# Editing a minibinder against a DUF721 protein

The target is a DUF721 domain-containing protein from Microbacteriaceae.

Target sequence: MPDYAAEIEFLAPAFAGAEFRMLRRQLVPLLEQSCGVEQVRADRAARSITADVVVNAPSSSTAAAKAGSMARAAQAQTRKVRSGLITLRVELRRD

Starting binder, our first template: DKDLTLTIEFEPPGEGDDDDIEDLKREIKDMKKFNYKMLKKLSKKYGIDSKEVKEVKKYFKDELKQLIKKLKKKKKEEEDD

Structure prediction before any mutation:
């Protein structure tokens, strides 16, 4: 079963700086604990948190689904972040 | 596959109800919404009857089943109290 590389981005453009800091404090450790996550980056100016993930899956479609499910599960564990919607983007990386 | 981009909007948790059952119900609801959006994009790309879509449907079904089991376990624990 092959490994797939993916990029996961959480984008929170409506968050104030303090609210983004609170999201980062919760979400970065949750992502770092997640299976397959190699690196997590936060960009305060862009209001984004990005993770590089390696996923073992039988196909690219299942790899994207697994990466998205991990991201959803991590975000679901955050709480008391009230500033608006968070957009999740999952993108398979090119070899 | 750079054209596989999933955009899913999450509402941040509110104050919370301090109720594990309600939190699980919300997570199940959110998982169903996520799965629907992912399957819609995959069906558009690969076709609704494709092997790729069928594989993902099975993966999501198994994941949802585990979460529903968790909810049932929590409900049973509260009934015993």
């Amino acid at each position: 079963m092959p490994d797939y590389a993916a990029e996961i981005e959480f984008l929170a453009p409506a968050f104030a700086g303090a609210e983004f800091r609170m999201l980062r404090r919760q979400l970065v450790p949750l992502l770092e604990q997640s299976c397959g996550v190699e690196q997590v980056r936060a960009d305060r100016a862009a209001r984004s948190i990005t993770a590089d993930v390696v996923v073992n899956a039988p196909s690219s479609s299942t790899a994207a689904a697994k990466a998205g499910s991990m991201a959803r599960a991590a975000q679901a564990q955050t709480r008391k972040v009230r500033s608006g919607l968070i957009t999740l983007r999952v993108e398979l990386r090119r070899d | 596959d750079k054209d596989l981009t999933l955009t899913i909007e999450f509402e941040p948790p509110g104050e919370g109800d301090d109720d594990d059952i309600e939190d699980l119900k919300r997570e199940i609801k959110d998982m169903k919404k996520f799965n629907y959006k992912m399957l819609k994009k995959l069906s558009k790309k690969y076709g609704i009857d494709s092997k790729e879509v069928k594989e993902v449907k099975k993966y999501f079904k198994d994941e949802l089943k585990q979460l529903i089991k968790k909810l049932k376990k929590k409900k049973k624990e509260e009934e015993d109290d």

All structures and changes in binding described here come from computation, not from measurement.

## The binder's loops, strand and helices

What happens if we make E15S/M31E, in a loop and the first helix? Predicted binding is much weaker. Ser15 loses the salt bridge from Glu15 to target Lys80, while Glu31 lies against target Arg72, as methionine did, and adds a charge pair. The backbone hydrogen bonds along the binder's strand also rearrange, so the cost is hard to place.

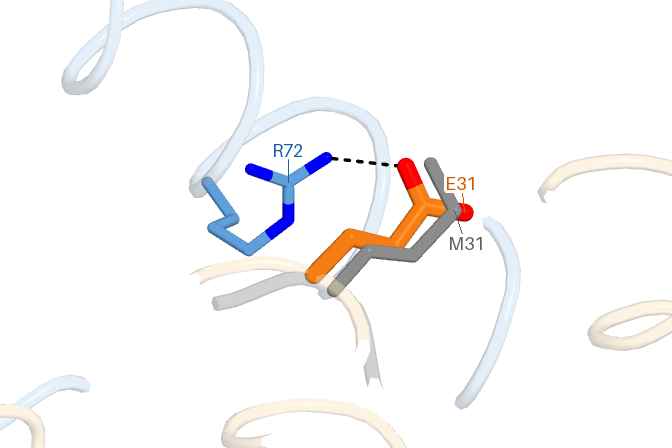
M31E beside target Arg72, with the old side chain gray, the new one orange and the target blue. The close-ups each come from a single predicted structure, whose polar contacts are dashed; some don't hold up in repeat predictions, and the text doesn't count them.

How about E15D/E55L, in that loop and the second helix? The calculation strongly disfavors it and cannot place the binder reliably. Aspartate keeps the loop's charge on a shorter arm, but leucine's side chain cannot replace the hydrogen bonds from Glu55 to target Ser59 and Thr62, a possible cause.

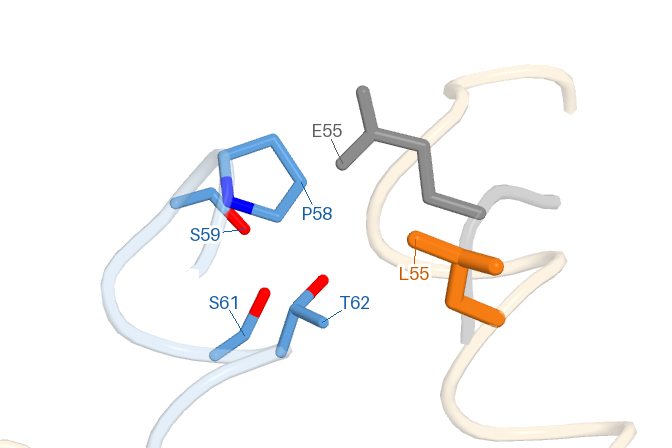
E55L with target Pro58, Ser59, Ser61 and Thr62.

What does L4Y/E9M do on the strand? This variant is predicted to bind much more weakly. Binder Tyr4 keeps leucine's contact with target Ala64 and gains a backbone bond to target Val90, while Met9 only grazes target Leu85, where Glu9 rested. The binder shifts, and its Ile8 and Phe10 lose their backbone pairing, which may outweigh the gain.

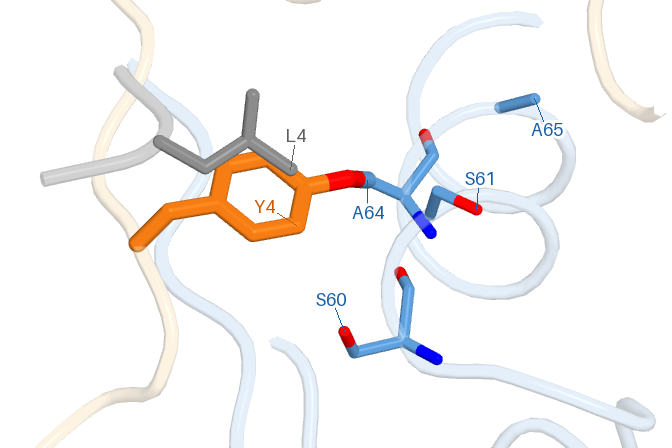
L4Y near target Ser60, Ser61, Ala64 and Ala65.

And E55P/E63G, both in the second helix? We expect a far weaker binder, and no dependable pose emerges. The side chains that hydrogen-bond to target Ser59, Thr62 and Ser69 are gone. Proline and glycine also tend to destabilize helices, so the fold itself may suffer.

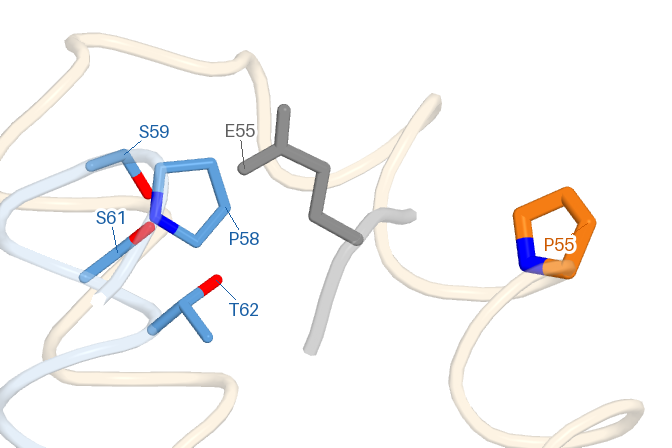
E55P, overlaid on the template's pose, with target Pro58, Ser59, Ser61 and Thr62.

Where do the loop edits D3P/E15L take us? Predicted binding is stronger, and this design becomes the template. Pro3 brushes target Glu91, whereas Asp3 had no lasting partner; removing a negative charge near that glutamate may help. Leu15 trades the salt bridge for light contact with target Thr78, Arg79 and Lys80, so that bridge appears dispensable. Binder Asp30 also gains a salt bridge to target Arg72. We cannot divide the credit between the edits.

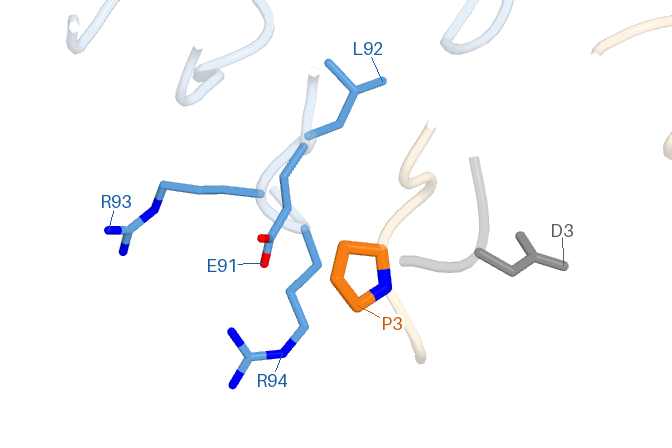
D3P near target Glu91, Leu92, Arg93 and Arg94, with the old binder overlaid on the new pose.

## The strand and the helical face

What would you expect from I8V/F60Y, on the strand and second helix? It is heavily disfavored by the calculation, which finds no trustworthy pose. In the template, Ile8 only skims target Ile86 and Leu88, while Phe60 sits against target Ala65. Valine is slightly smaller than isoleucine, and tyrosine adds a hydroxyl that a nonpolar site may accommodate poorly.

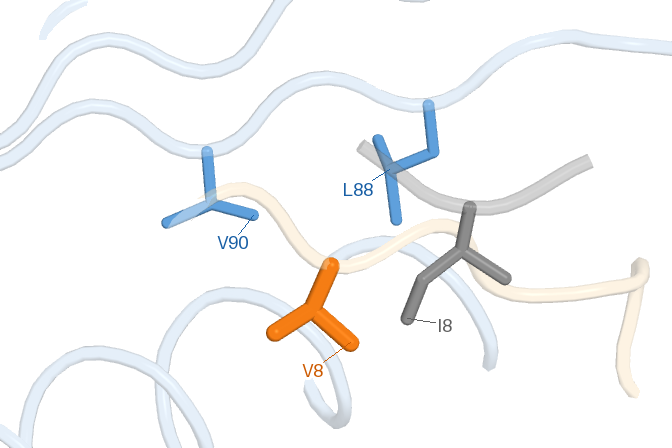
I8V, overlaid on the template's pose, with target Leu88 and Val90.

How does I8D/P12S fare, on the strand and the loop after it? It is predicted to bind far more weakly. Asp8 gains a backbone bond to target Leu88, and Ser12, like proline, makes only glancing contact around target Ser83. Elsewhere, binder Pro13 leaves target Ala76, and Asp30 loses its salt bridge. Placing a charge near the target's leucine could be costly, as could loosening the loop.

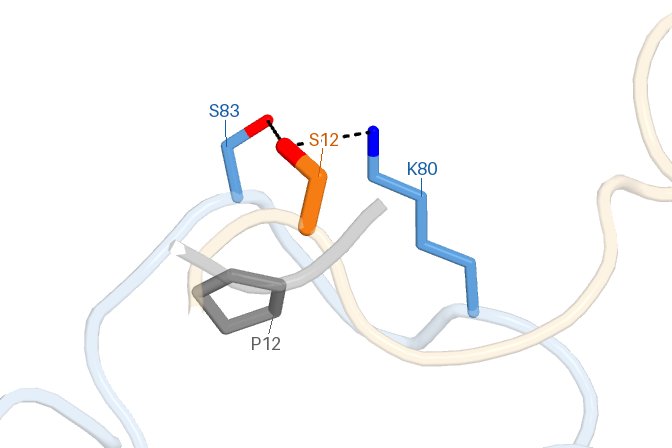
P12S near target Lys80 and Ser83, with the old binder overlaid on the new pose.

What follows from F10L/D30N, on the strand and first helix? Much weaker predicted binding. Leu10 keeps phenylalanine's contact with target Gln75, but leans on target Leu88 in place of Ile86, to which it now makes a backbone bond. Neutral Asn30 cannot form a salt bridge with target Arg72, and binder Glu27 loses its own bridge there too. The missing ring, the missing charge or both could be responsible.

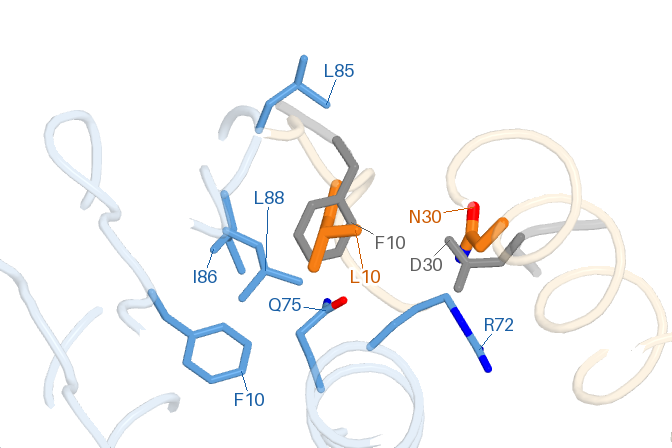
F10L/D30N among target Phe10, Arg72, Gln75, Leu85, Ile86 and Leu88.

What if the step is P12Q/Y59E, in the loop and second helix? The result is expected to be a weaker binder. Gln12 engages much more than proline did, lying against target Gln75, Lys80 and Ile86 and hydrogen-bonding to target Thr78 and the nearby backbone. Yet Glu59 gives up tyrosine's packing against target Ala65 and Lys66, hardly reaching the lysine despite its opposite charge. The Asp30 salt bridge also goes. New contacts in one place need not repay losses in another.

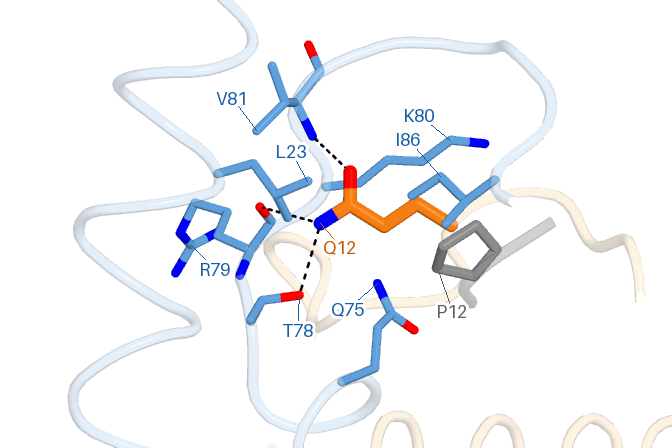
P12Q with target Gln75, Thr78, Arg79, Lys80, Val81 and Ile86.

How does the hydrophobic pair P12L/F60I do in those same regions? The calculation disfavors it sharply, leaving the pose uncertain. Leucine removes proline's constraint near target Ser83, and isoleucine removes the ring against target Ala65. Both replacements of binder Phe60 have now come with an unreliable pose, which suggests that it matters, though neither was made alone.

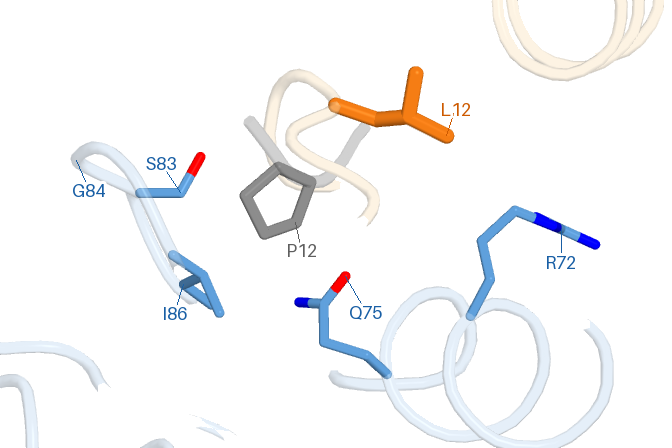
P12L, overlaid on the template's pose, with target Arg72, Gln75, Ser83, Gly84 and Ile86.

What comes of M31Y/Y46L, adding one ring to the first helix and removing another? Predicted binding becomes far weaker. Tyr31 meets target Ser69, whereas methionine met target Arg72, and binder Glu63 loses its hydrogen bond to that serine, perhaps through crowding. The shorter Leu46 no longer holds tyrosine's contact with target Ser61.

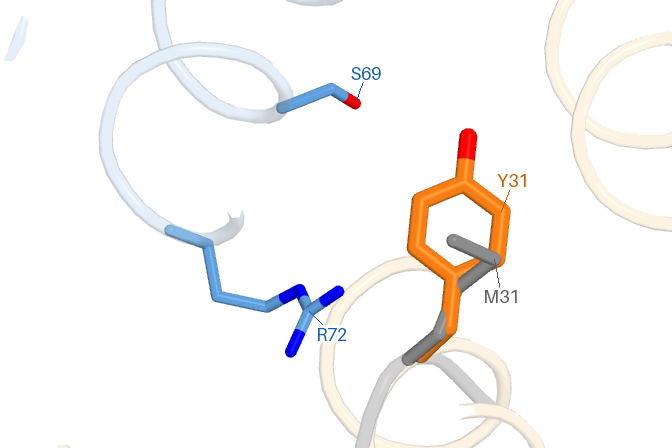
M31Y beside target Ser69 and Arg72.

And if we make I8Y/E55S, larger on the strand and smaller on the second helix? A much weaker binder is expected. Tyr8 gains a backbone bond to target Leu88, but Ser55 seems too short to keep the bonds to target Ser59 and Thr62. Every replacement of Glu55 has been disfavored, though always alongside another edit.

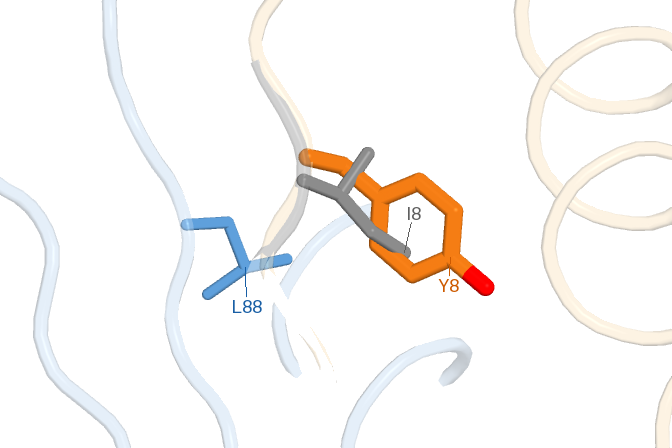
I8Y next to target Leu88.

## The N-terminus, strand and first helix

What is your guess for I8V/D18G, on the strand and in the following loop? It is predicted to bind more tightly, and we carry both edits into the template. Val8 forms a backbone bond with target Ile86, which isoleucine only brushed, and binder Asp1 gains hydrogen bonds to target Tyr4 and Ser60. Position 18 has no stable contact before or after, so any effect of glycine is probably indirect. The same valine appeared in the disfavored I8V/F60Y, which casts more suspicion on Tyr60 without proving that valine helps.

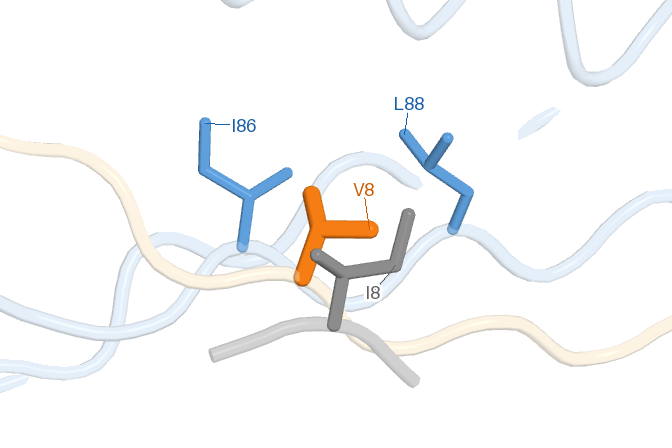
I8V beside target Ile86 and Leu88.

What do phenylalanines on the first helix, L42F/Y46F, bring? This step is strongly disfavored by the calculation. Phe42 presses more fully against target Ser61 than leucine did, while Phe46, like tyrosine, just reaches it. Binder Asp1 loses its bonds to target Ser60, and binder Thr7 leaves target Leu85. Added bulk or the lost hydroxyl may unsettle this end of the interface.

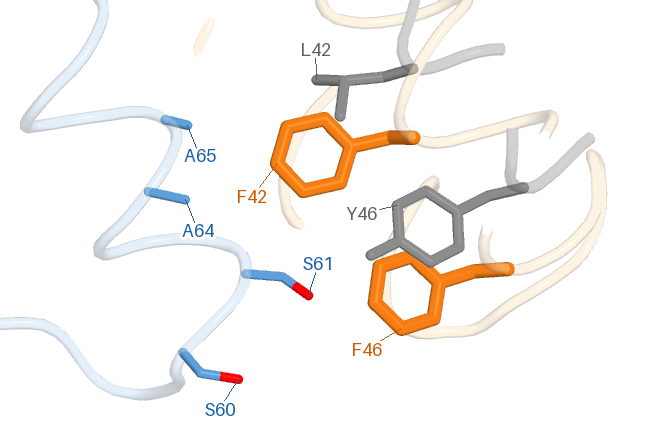
L42F/Y46F with target Ser60, Ser61, Ala64 and Ala65.

How does T5V/D30N turn out, changing chemistry on the strand and first helix at nearly constant size? Predicted binding is weaker. Val5 rests on target Arg89 as threonine did, and Asn30, like Asp30 in this template, scarcely meets target Arg72. These local contacts do not explain the result, although binder Asp1 does lose its hydrogen bonds to target Tyr4 and Ser60.

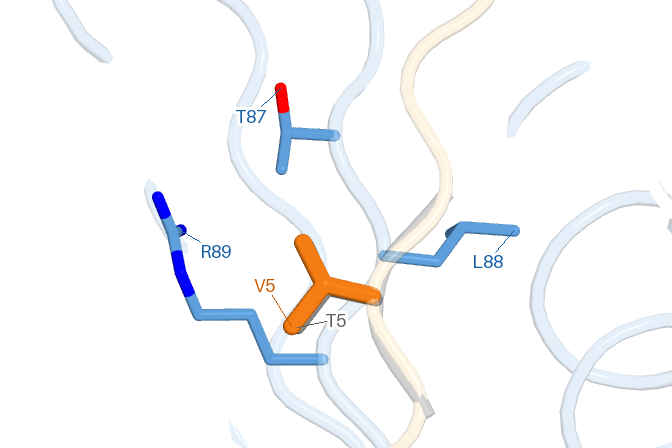
T5V alongside target Thr87, Leu88 and Arg89.

What about G16T/E22L, in the loop and first helix? It is predicted to bind more weakly. Neither position has a regular partner in the template; Thr16 stays free, while Leu22 finds target Arg79, as does binder Asp20. The binder shifts, separating its Phe10 from the target's Phe10 and its Met38 from target Leu88. Contact at the edge seems to come at the price of hydrophobic packing.

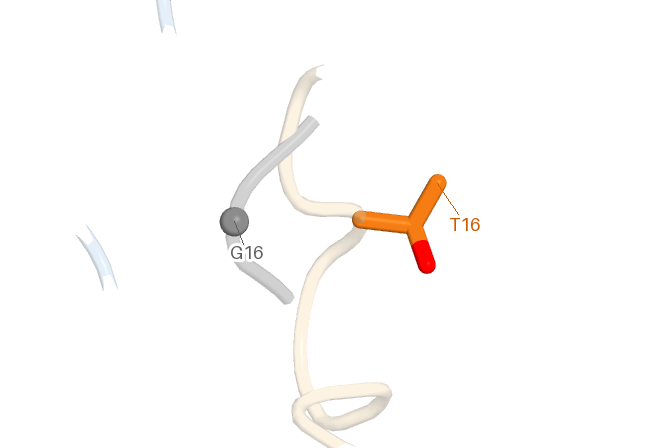
G16T, with the old binder overlaid on the new pose and no target residue near enough to draw.

## The whole interface

The best design carries D3P/I8V/E15L/D18G and is predicted to bind far more tightly than the start, with a confidently modelled interface.

Final sequence: DKPLTLTVEFEPPGLGDGDDIEDLKREIKDMKKFNYKMLKKLSKKYGIDSKEVKEVKKYFKDELKQLIKKLKKKKKEEEDD

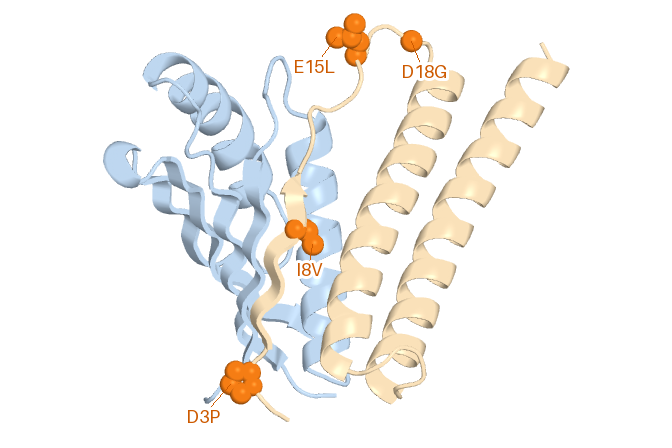
The final complex, with the target pale blue, the binder pale orange and side chains that differ from the start as orange spheres.

So what does this target want? The predictions favor a binder strand whose Leu4, Leu6, Val8 and Phe10 pair through the backbone with target Val90, Leu88, Ile86 and Gly84. The preferred binder has a modest nonpolar side chain at 8, an aromatic ring at 10, prolines at 3 and 12, and Asp1 hydrogen-bonding to target Tyr4 and Ser60. Its loop needs no acidic residue at 15 or 18.

On the helices, the predictions favor acidic Glu27 and nonpolar Met31 and Phe34 around target Arg72, with Met38 against target Leu88. Val56 and the rings of Tyr59 and Phe60 cover target Ala65, flanked by Glu55 and Glu63, which reach target Ser59, Thr62 and Ser69.

Because the edits come in pairs, each single-position preference remains an inference. With that caution, the calculation argues against replacing Glu55, Phe60, Pro12, Met31 or Tyr46, putting helix breakers in the second helix, or gaining peripheral contacts at the expense of strand pairing and hydrophobic packing.